# A helical minibinder against a 2Fe-2S domain

## The starting interface

The starting design, an 85-residue minibinder, laid its second and third helices against a 2Fe-2S iron-sulfur cluster binding domain-containing protein from Pseudomonadota.

Target sequence: MPHITFVEPSGNQVPLDVPEGWSLMQAATANGVDGMLGECGGSCACATCHCYVDDRLMALLPPAQDNELAMLDNVAAERRPNSRLACQIKAGAALDGGTVTLPECQE

Starting binder: SILRMFERVFERIERGEMSERQYERAYRRIERRVKRQMDDLLREIVRSGGDPALMRKHDRLLESHMRNFARMIELFREAMRRRHQ

Co-folded model of the target and the binder:
């Protein structure tokens, strides 16, 4: 199982072993990671869990498709070059050691 | 149903019947409903130990919701551009 670290808005680090084929949204939600489900005023849920991926993941992930890009334009937190939607990131062995940071999301 | 909620908002936007405040409220209402549906399904996935059929259902529903939100966003942006012409 790839080991993925989720950094909550508080700065707290949550290391998870994510089953292969699960999305990062599914893993974070199932494990109660803060900032994925309740802190974004609902906007991240619609945007399907905006996160900032680390440099390793940036190099490995395919480019965001048009639906993802449209939703990223509507996220509550600052959109950055490393912004992705966690629902679009499927866990695989190549992602082992990756880190994603969850934005502080205000209504 | 959630699809009907989207469709009603699409119609209002297309008719020019939706203010920015009304749009924001409608968006949040649908968003909460989607969140509840997806959370309920994730709980089923966890209880089943990762049943592949449930995971595929979760993926399909999420993709459908993303398409509808993207359409709603683009329709409203287009409606606002028309008002400013």
């Amino acid at each position: 199982m790839p080991h993925i670290t989720f950094v909550e808005p508080s700065g707290n680090q949550v290391p998870l072993d994510v089953p292969e084929g699960w999305s990062l949204m599914q893993a974070a939600t199932a494990n109660g990671v803060d900032g994925m489900l309740g802190e974004c005023g609902g906007s991240c849920a619609c945007a399907t869990c905006h996160c900032y991926v680390d440099d390793r993941l940036m190099a490995l992930l395919p480019p965001a498709q048009d639906n993802e890009l449209a939703m990223l334009d509507n996220v509550a937190a600052e959109r950055r070059p490393n912004s992705r939607l966690a629902c679009q990131i499927k866990a695989g062995a190549a992602l082992d050691g990756g880190t994603v940071t969850l934005p502080e999301c205000q209504e | 149903s959630i699809l009907r909620m989207f469709e009603r908002v699409f119609e209002r936007i297309e008719r020019g019947e939706m203010s920015e405040r009304q749009y924001e409220r409608a968006y949040r209402r649908i968003e909460r409903r989607v969140k509840r549906q997806m959370d309920d399904l994730l709980r089923e996935i966890v209880r089943s130990g990762g049943d592949p059929a449930l995971m595929r259902k979760h993926d399909r529903l999420l993709e459908s919701h993303m398409r509808n939100f993207a359409r709603m966003i683009e329709l409203f942006r287009e409606a606002m551009r028309r008002r400013h012409q």

Helix 2 rested on target Gln26, Thr29 and Ala30 and hydrogen-bonded to target Asn74. Helix 3 ran from target Trp22 past Cys87 to Met71 and Asn74. All structures and binding changes were computed by a model, and none was measured.

Each variant was compared with its parent, the best design up to that point, and mutations were carried forward only where stated. Residues belong to the binder unless identified as the target's.

## Helix 3 and its neighbours

The first variant was p.Leu62Met + p.Glu74Arg. Leu62 had touched target Cys87, while Glu74 had no stable partner. This binder was predicted to bind more strongly and became the parent. Met62 reached target Met25 and Thr48 as well as Cys87, Arg74 hydrogen-bonded to target Asn67, and Ile73 gained target Met71. The reach of either longer side chain may have helped.

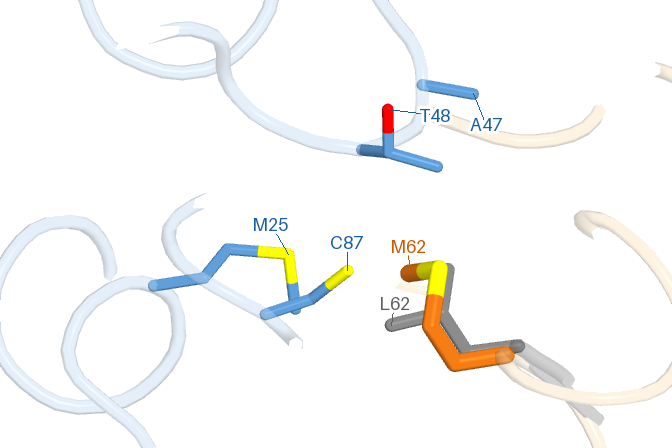
Position 62 in p.Leu62Met, with the old side chain gray, the new one orange, and target Met25, Ala47, Thr48 and Cys87 blue. These views use one predicted model apiece and draw its polar contacts as dashes; the text counts only contacts that most of the models share.

Under p.Phe69Tyr, which altered a ring lying against target Ala47 and Met71, the modelled interface became weaker. Tyr69 kept only target Met71, and Met66 lost target Asn67. The added hydroxyl probably suited this nonpolar patch poorly.

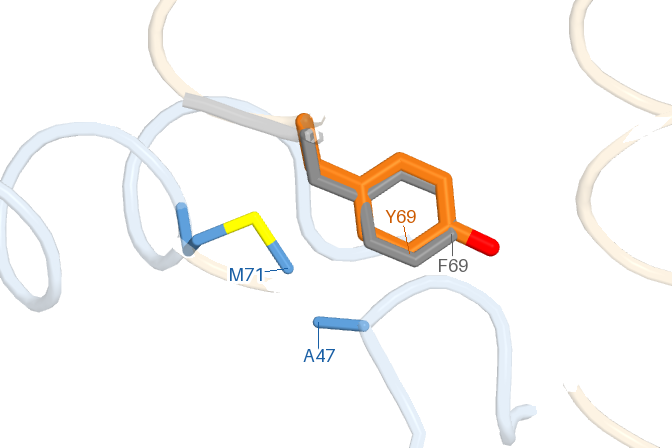
The p.Phe69Tyr mutation beside target Ala47 and Met71.

The p.His58Ala variant removed a ring that lay against target Gln26 and hydrogen-bonded to it. Predicted binding worsened. Alanine scarcely reached that glutamine, and Glu31 on helix 2 lost its contacts with target Cys46. Position 58 apparently needed more bulk than a methyl group.

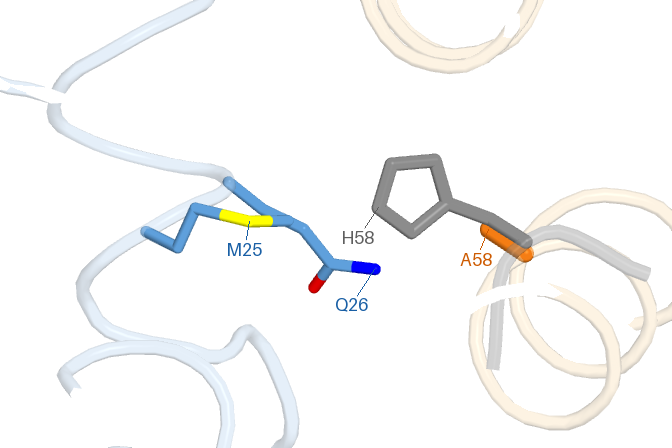
The p.His58Ala mutation with target Met25 and Gln26.

Next evaluated was p.Tyr27Gln + p.Arg74Thr. Tyr27 on helix 2 had leaned on target Asn74, and Arg74 had bonded to target Asn67. This binder was expected to bind more weakly than the parent. Gln27 only grazed its partner, Thr74 had none, and Glu31 lost its hydrogen bond to the target Cys46 backbone. Either shortening could have been responsible.

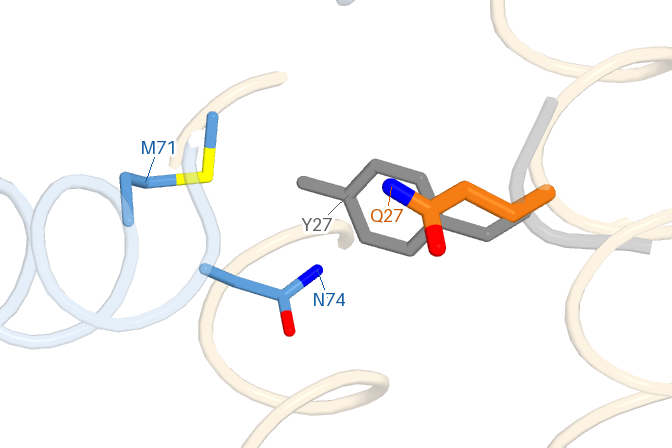
The p.Tyr27Gln mutation near target Met71 and Asn74.

## The face shared by helices 2 and 3

The variant p.Lys35Thr + p.Asp39Thr + p.Asp59Tyr + p.Ala70Glu changed the salt-bridge partners of target Glu39 (Lys35) and target Lys90 (Asp59). Asp39 had brushed target Thr29 and Leu37, and Ala70 had met target Asn67. Under these mutations the predicted interface became far weaker, and the binder could not be placed reliably. Loss of the charge pairs was a plausible cause.

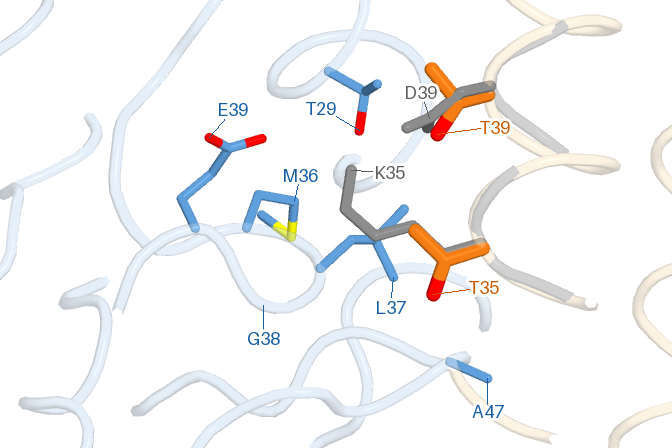
The p.Lys35Thr + p.Asp39Thr mutations laid onto the parent's pose, near target Thr29, Leu37 and Glu39.

In p.Tyr27Glu + p.Met66Gln + p.Ile73Arg + p.Arg74Thr, the replaced residues had together covered target Asn67, Glu68, Met71, Asn74 and Gln88. Computed binding worsened greatly, and no dependable arrangement emerged. Polar groups at 66 and 73 may have spoiled the hydrophobic cover over target Met71.

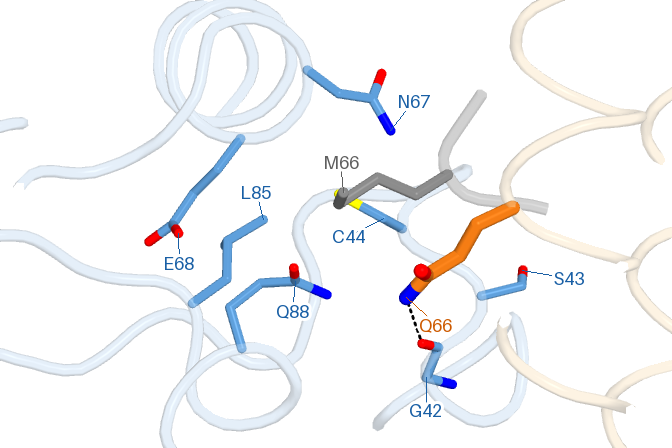
The p.Met66Gln mutation with target Asn67, Glu68, Leu85 and Gln88.

The variant p.Tyr23Thr + p.Glu31Trp + p.Leu42Ser + p.Met55Asn followed. Tyr23 had grazed target Asn74, Glu31 had bonded to the target backbone at Cys46 and Ala47, and Leu42 and Met55 had covered target Trp22, Gln26 and Thr29. Predicted binding was far weaker, with the binder's position uncertain. Lost hydrogen bonds and reduced nonpolar surface could both have contributed.

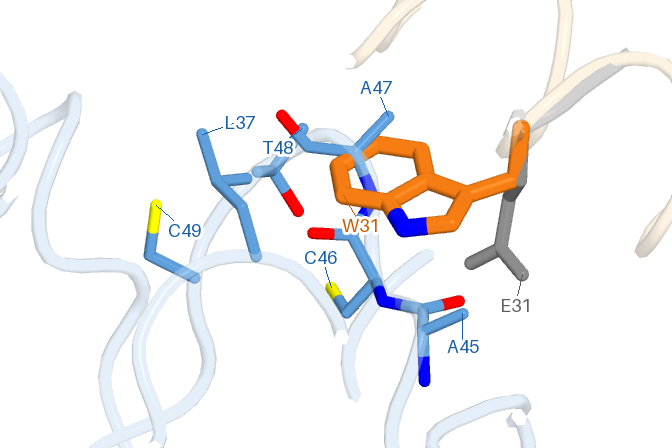
The p.Glu31Trp mutation laid onto the parent's pose, beside target Leu37, Cys46, Ala47 and Thr48.

## The edges near target Asn74 and Trp22

Under p.Tyr23Trp, at a residue that had only skimmed target Asn74, the modelled interface became stronger, and this variant became the parent. Trp23 settled against that asparagine and Arg32 met target Cys40, although Glu31 lost its bond to the target Cys46 backbone. The larger indole probably closed a gap at the edge.

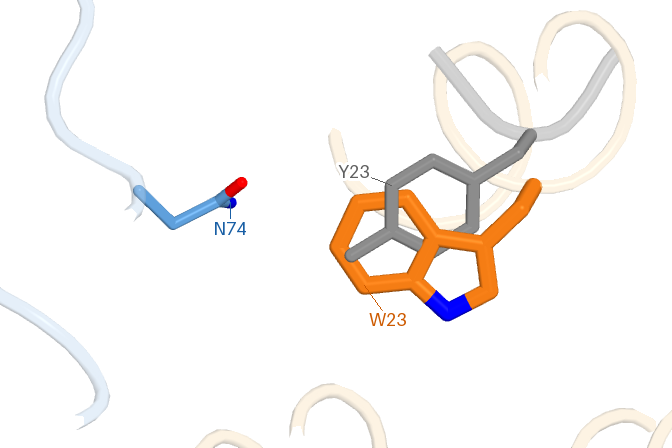
The p.Tyr23Trp mutation beside target Asn74.

Next came p.Glu14Arg + p.Ile45Leu + p.His58Tyr + p.Arg77Lys. Glu14 on helix 1 had no lasting contact, while the others had met target Trp22, Gln26 and Asp73, respectively. Predicted binding improved, and all four were carried forward. Arg14 remained unengaged, Leu45 and Tyr58 kept their partners, and Lys77 preserved a salt bridge. Leu42 and Val46 gained target Trp22, while positions 58 and 59 stopped hydrogen-bonding to target Gln26. Better burial of the target tryptophan may have outweighed those bonds.

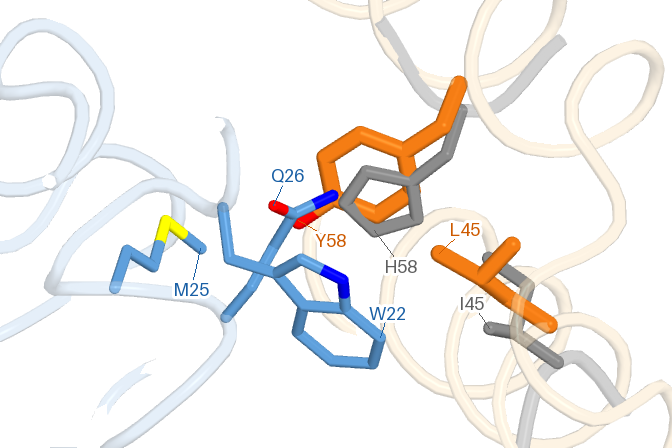
The p.Ile45Leu + p.His58Tyr mutations with target Trp22, Met25 and Gln26.

## From target Gln26 to Asn67

The variant p.Tyr58Trp + p.Met62Ile + p.Ile73Lys + p.Arg74Leu was then evaluated. The first two positions had touched target Met25, Gln26 and Cys87, and the others target Asp66, Asn67, Met71 and Asn74. This binder was predicted to bind far more weakly. It shifted: Trp58 added target Met25, but Ile62 moved to target Gly42 and Ser43, Lys73 hardly reached target Met71, and Leu74 had no steady partner. Helix 3 seemed to have lost its fit.

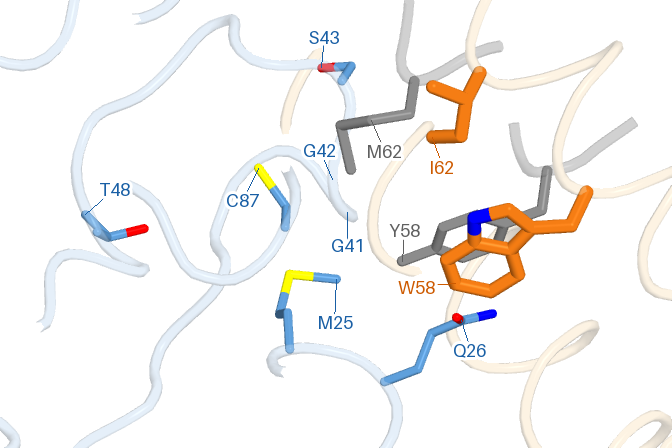
The p.Tyr58Trp + p.Met62Ile mutations with target Met25, Gln26, Gly42, Ser43 and Cys87.

In p.Lys35Asp + p.Leu45Ile + p.Tyr58Asp + p.Arg74Leu, the old Lys35 had brushed target Met36, Gly38, Cys46 and Ala47. Leu45 and Tyr58 had covered target Trp22 and Gln26, and Arg74 had bonded to target Asn67 and the target Asp66 backbone. The computed interface became far weaker, with no trustworthy placement. Short, charged aspartates and the lost arginine bonds were possible causes.

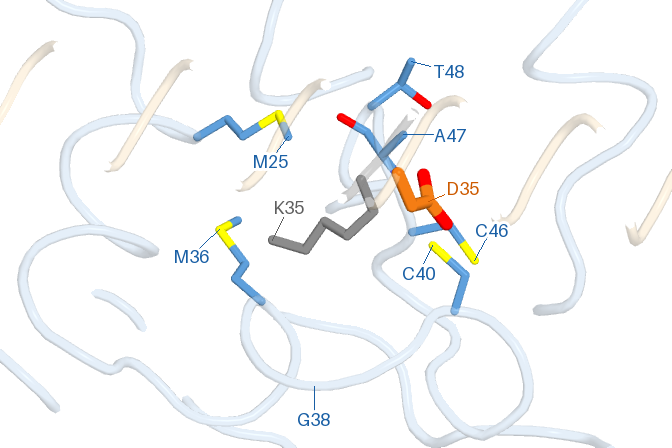
The p.Lys35Asp mutation laid onto the parent's pose, near target Met36, Gly38, Cys46 and Ala47.

The pair p.Glu63Tyr + p.Arg74His replaced an unengaged glutamate and the same hydrogen-bonding arginine. Predicted binding worsened sharply, and the binding geometry was unresolved. Histidine was perhaps too short to reproduce the arginine's bonds, though an effect of Tyr63 could not be excluded.

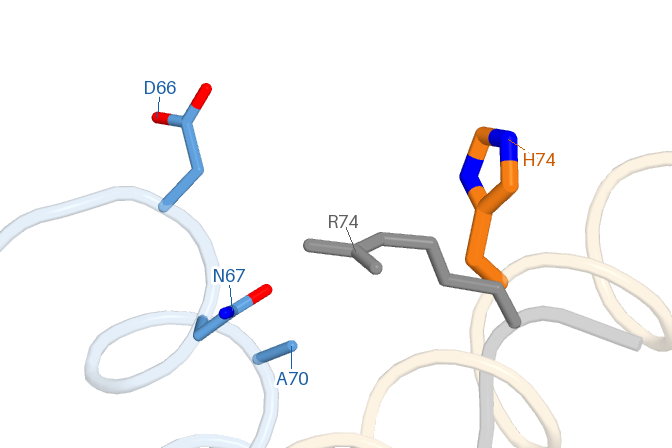
The p.Arg74His mutation near target Asp66, Asn67 and Ala70.

## The target Cys46 loop and the end of helix 3

The variant p.Lys35Asn + p.Lys77Asn replaced one lysine skimming the target Cys46 loop and another paired with target Asp73. It was expected to bind more weakly than the parent. Asn35 touched target Cys46 and bonded to the target Ala47 backbone, but Asn77 disengaged and Met66 lost target Thr48. The missing salt bridge may have outweighed the gains.

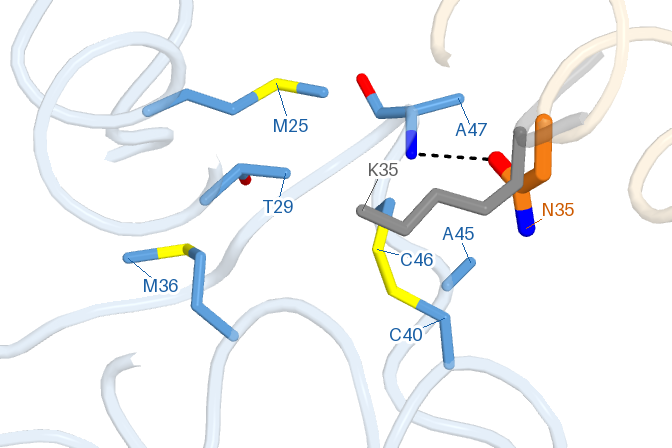
The p.Lys35Asn mutation with target Met36, Cys46 and Ala47.

In p.Trp23His + p.Glu31Leu + p.Met66Ser + p.Arg67Tyr, the old Met66 had nestled among target Thr48, Glu68, Met71, Leu85 and Gln88. The other three had met target Asn74, Cys46 and, faintly, Asn67. The modelled interface became far weaker. The binder shifted, taking Leu31 to target Glu39 and Cys40 and Ser66 to target Ser43. His23 and Tyr67 lacked stable partners, and Met62 left target Met25 and Cys87. Serine probably could not fill the methionine's space.

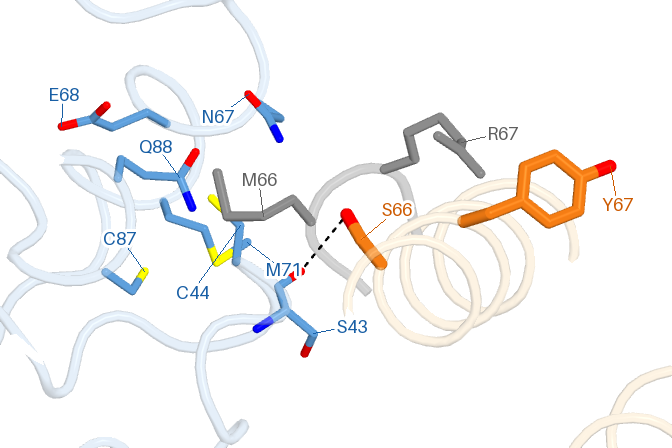
The p.Met66Ser + p.Arg67Tyr mutations with target Ser43, Asn67, Met71 and Gln88.

The pair p.Lys35Arg + p.Ile73Leu altered the lysine skimming the loop and an isoleucine resting on target Met71 and Asn74. Predicted binding worsened. Arg35 touched target Leu37 and bonded to the target Met36 backbone, and Leu73 kept both partners. Trp23 lost target Asn74, but the contacts otherwise offered little explanation.

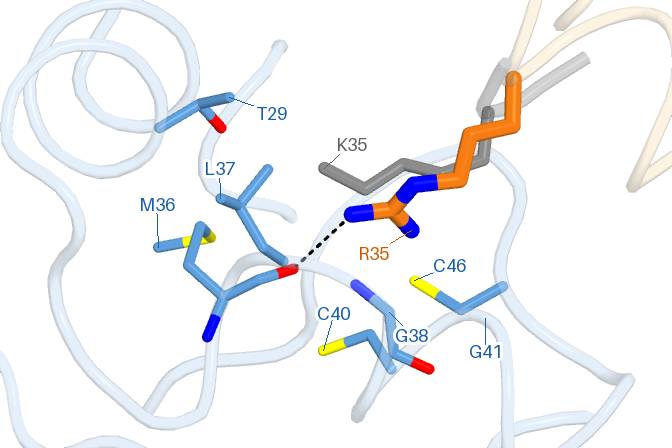
The p.Lys35Arg mutation beside target Met36, Leu37 and Gly38.

Also evaluated was p.Arg32Thr + p.Lys35Gln + p.Ala70Ile + p.Arg74Val. In the parent, Arg32 had no steady partner, Lys35 grazed the loop, and Ala70 and Arg74 both met target Asn67. Computed binding was far weaker, and no reliable complex resulted. Branched side chains may have crowded that asparagine while removing the arginine's hydrogen bonds.

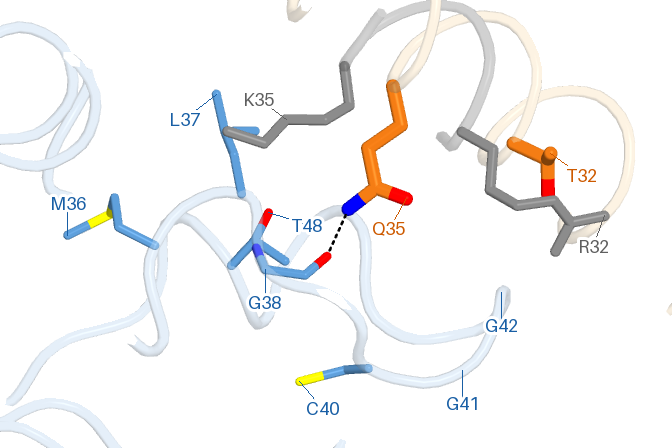
The p.Arg32Thr + p.Lys35Gln mutations near target Met36, Leu37, Gly38 and Cys40.

Under p.Glu31Trp alone, at a residue lying against target Cys46, the predicted interface became weaker. Trp31 reached target Leu37, Ala47, Thr48 and Met71, while Met66 lost target Thr48. The bulky ring may have competed with existing packing.

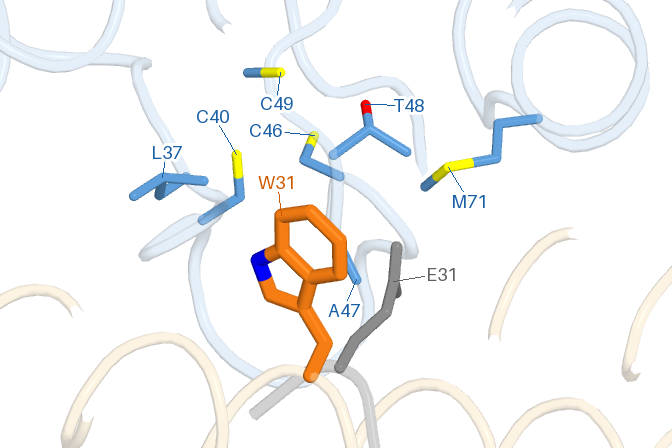
The p.Glu31Trp mutation among target Leu37, Cys46, Ala47, Thr48 and Met71.

The p.Phe76His variant, at a position without sustained target contact, left predicted binding about the same and was not kept. His76 was equally unengaged, which probably explained the tolerance.

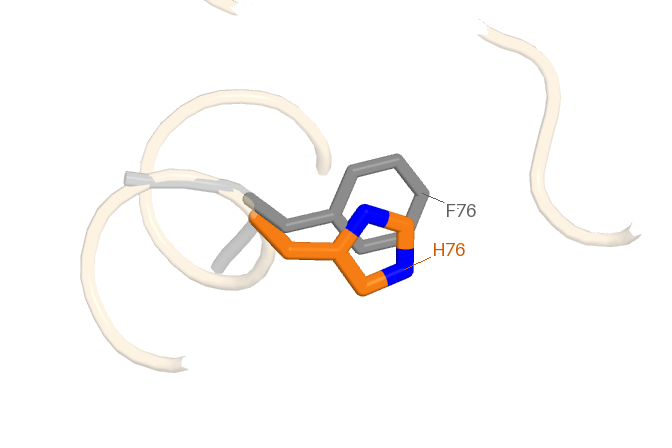
The p.Phe76His mutation, with no target residue close enough to draw.

## The whole interface

The best design carried p.Glu14Arg + p.Tyr23Trp + p.Ile45Leu + p.His58Tyr + p.Leu62Met + p.Glu74Arg + p.Arg77Lys. It was predicted to bind far better than the starting design, through a confidently modelled interface.

Final binder: SILRMFERVFERIRRGEMSERQWERAYRRIERRVKRQMDDLLRELVRSGGDPALMRKYDRLMESHMRNFARMIRLFKEAMRRRHQ

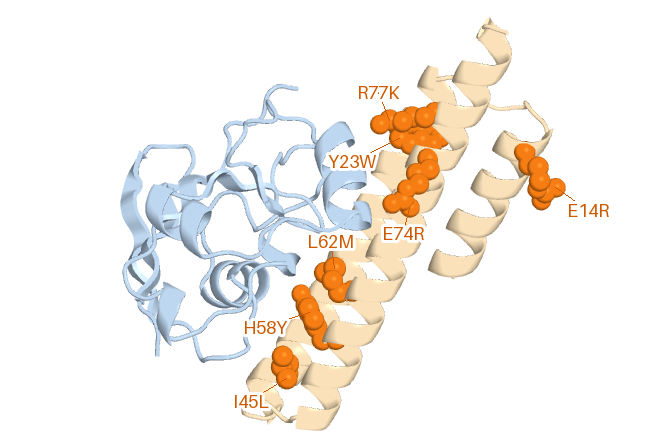
The final complex, with the target pale blue, the binder pale orange, and side chains that differ from the start as orange spheres.

The predictions favored a hydrophobic stripe on helix 3, with Met62 against target Met25 and Cys87, and Met66, Phe69 and Ile73 around target Met71. Nonpolar Leu42, Leu45, Val46 and Met55 surrounded target Trp22. Single mutations supported tryptophan over tyrosine at 23, a ring over alanine at 58, and phenylalanine over tyrosine at 69.

Around this core, the favored design paired Asp59 with target Lys90, Lys77 with target Asp73, and the long hydrogen-bond donor Arg74 with target Asp66 and Asn67. Every variant that replaced Arg74 or Lys35 fared worse, although neither replacement was tested alone.

The predictions disfavored tryptophan at 31, despite its wider contacts, along with combinations that put polar side chains into the hydrophobic stripe or removed the salt bridges.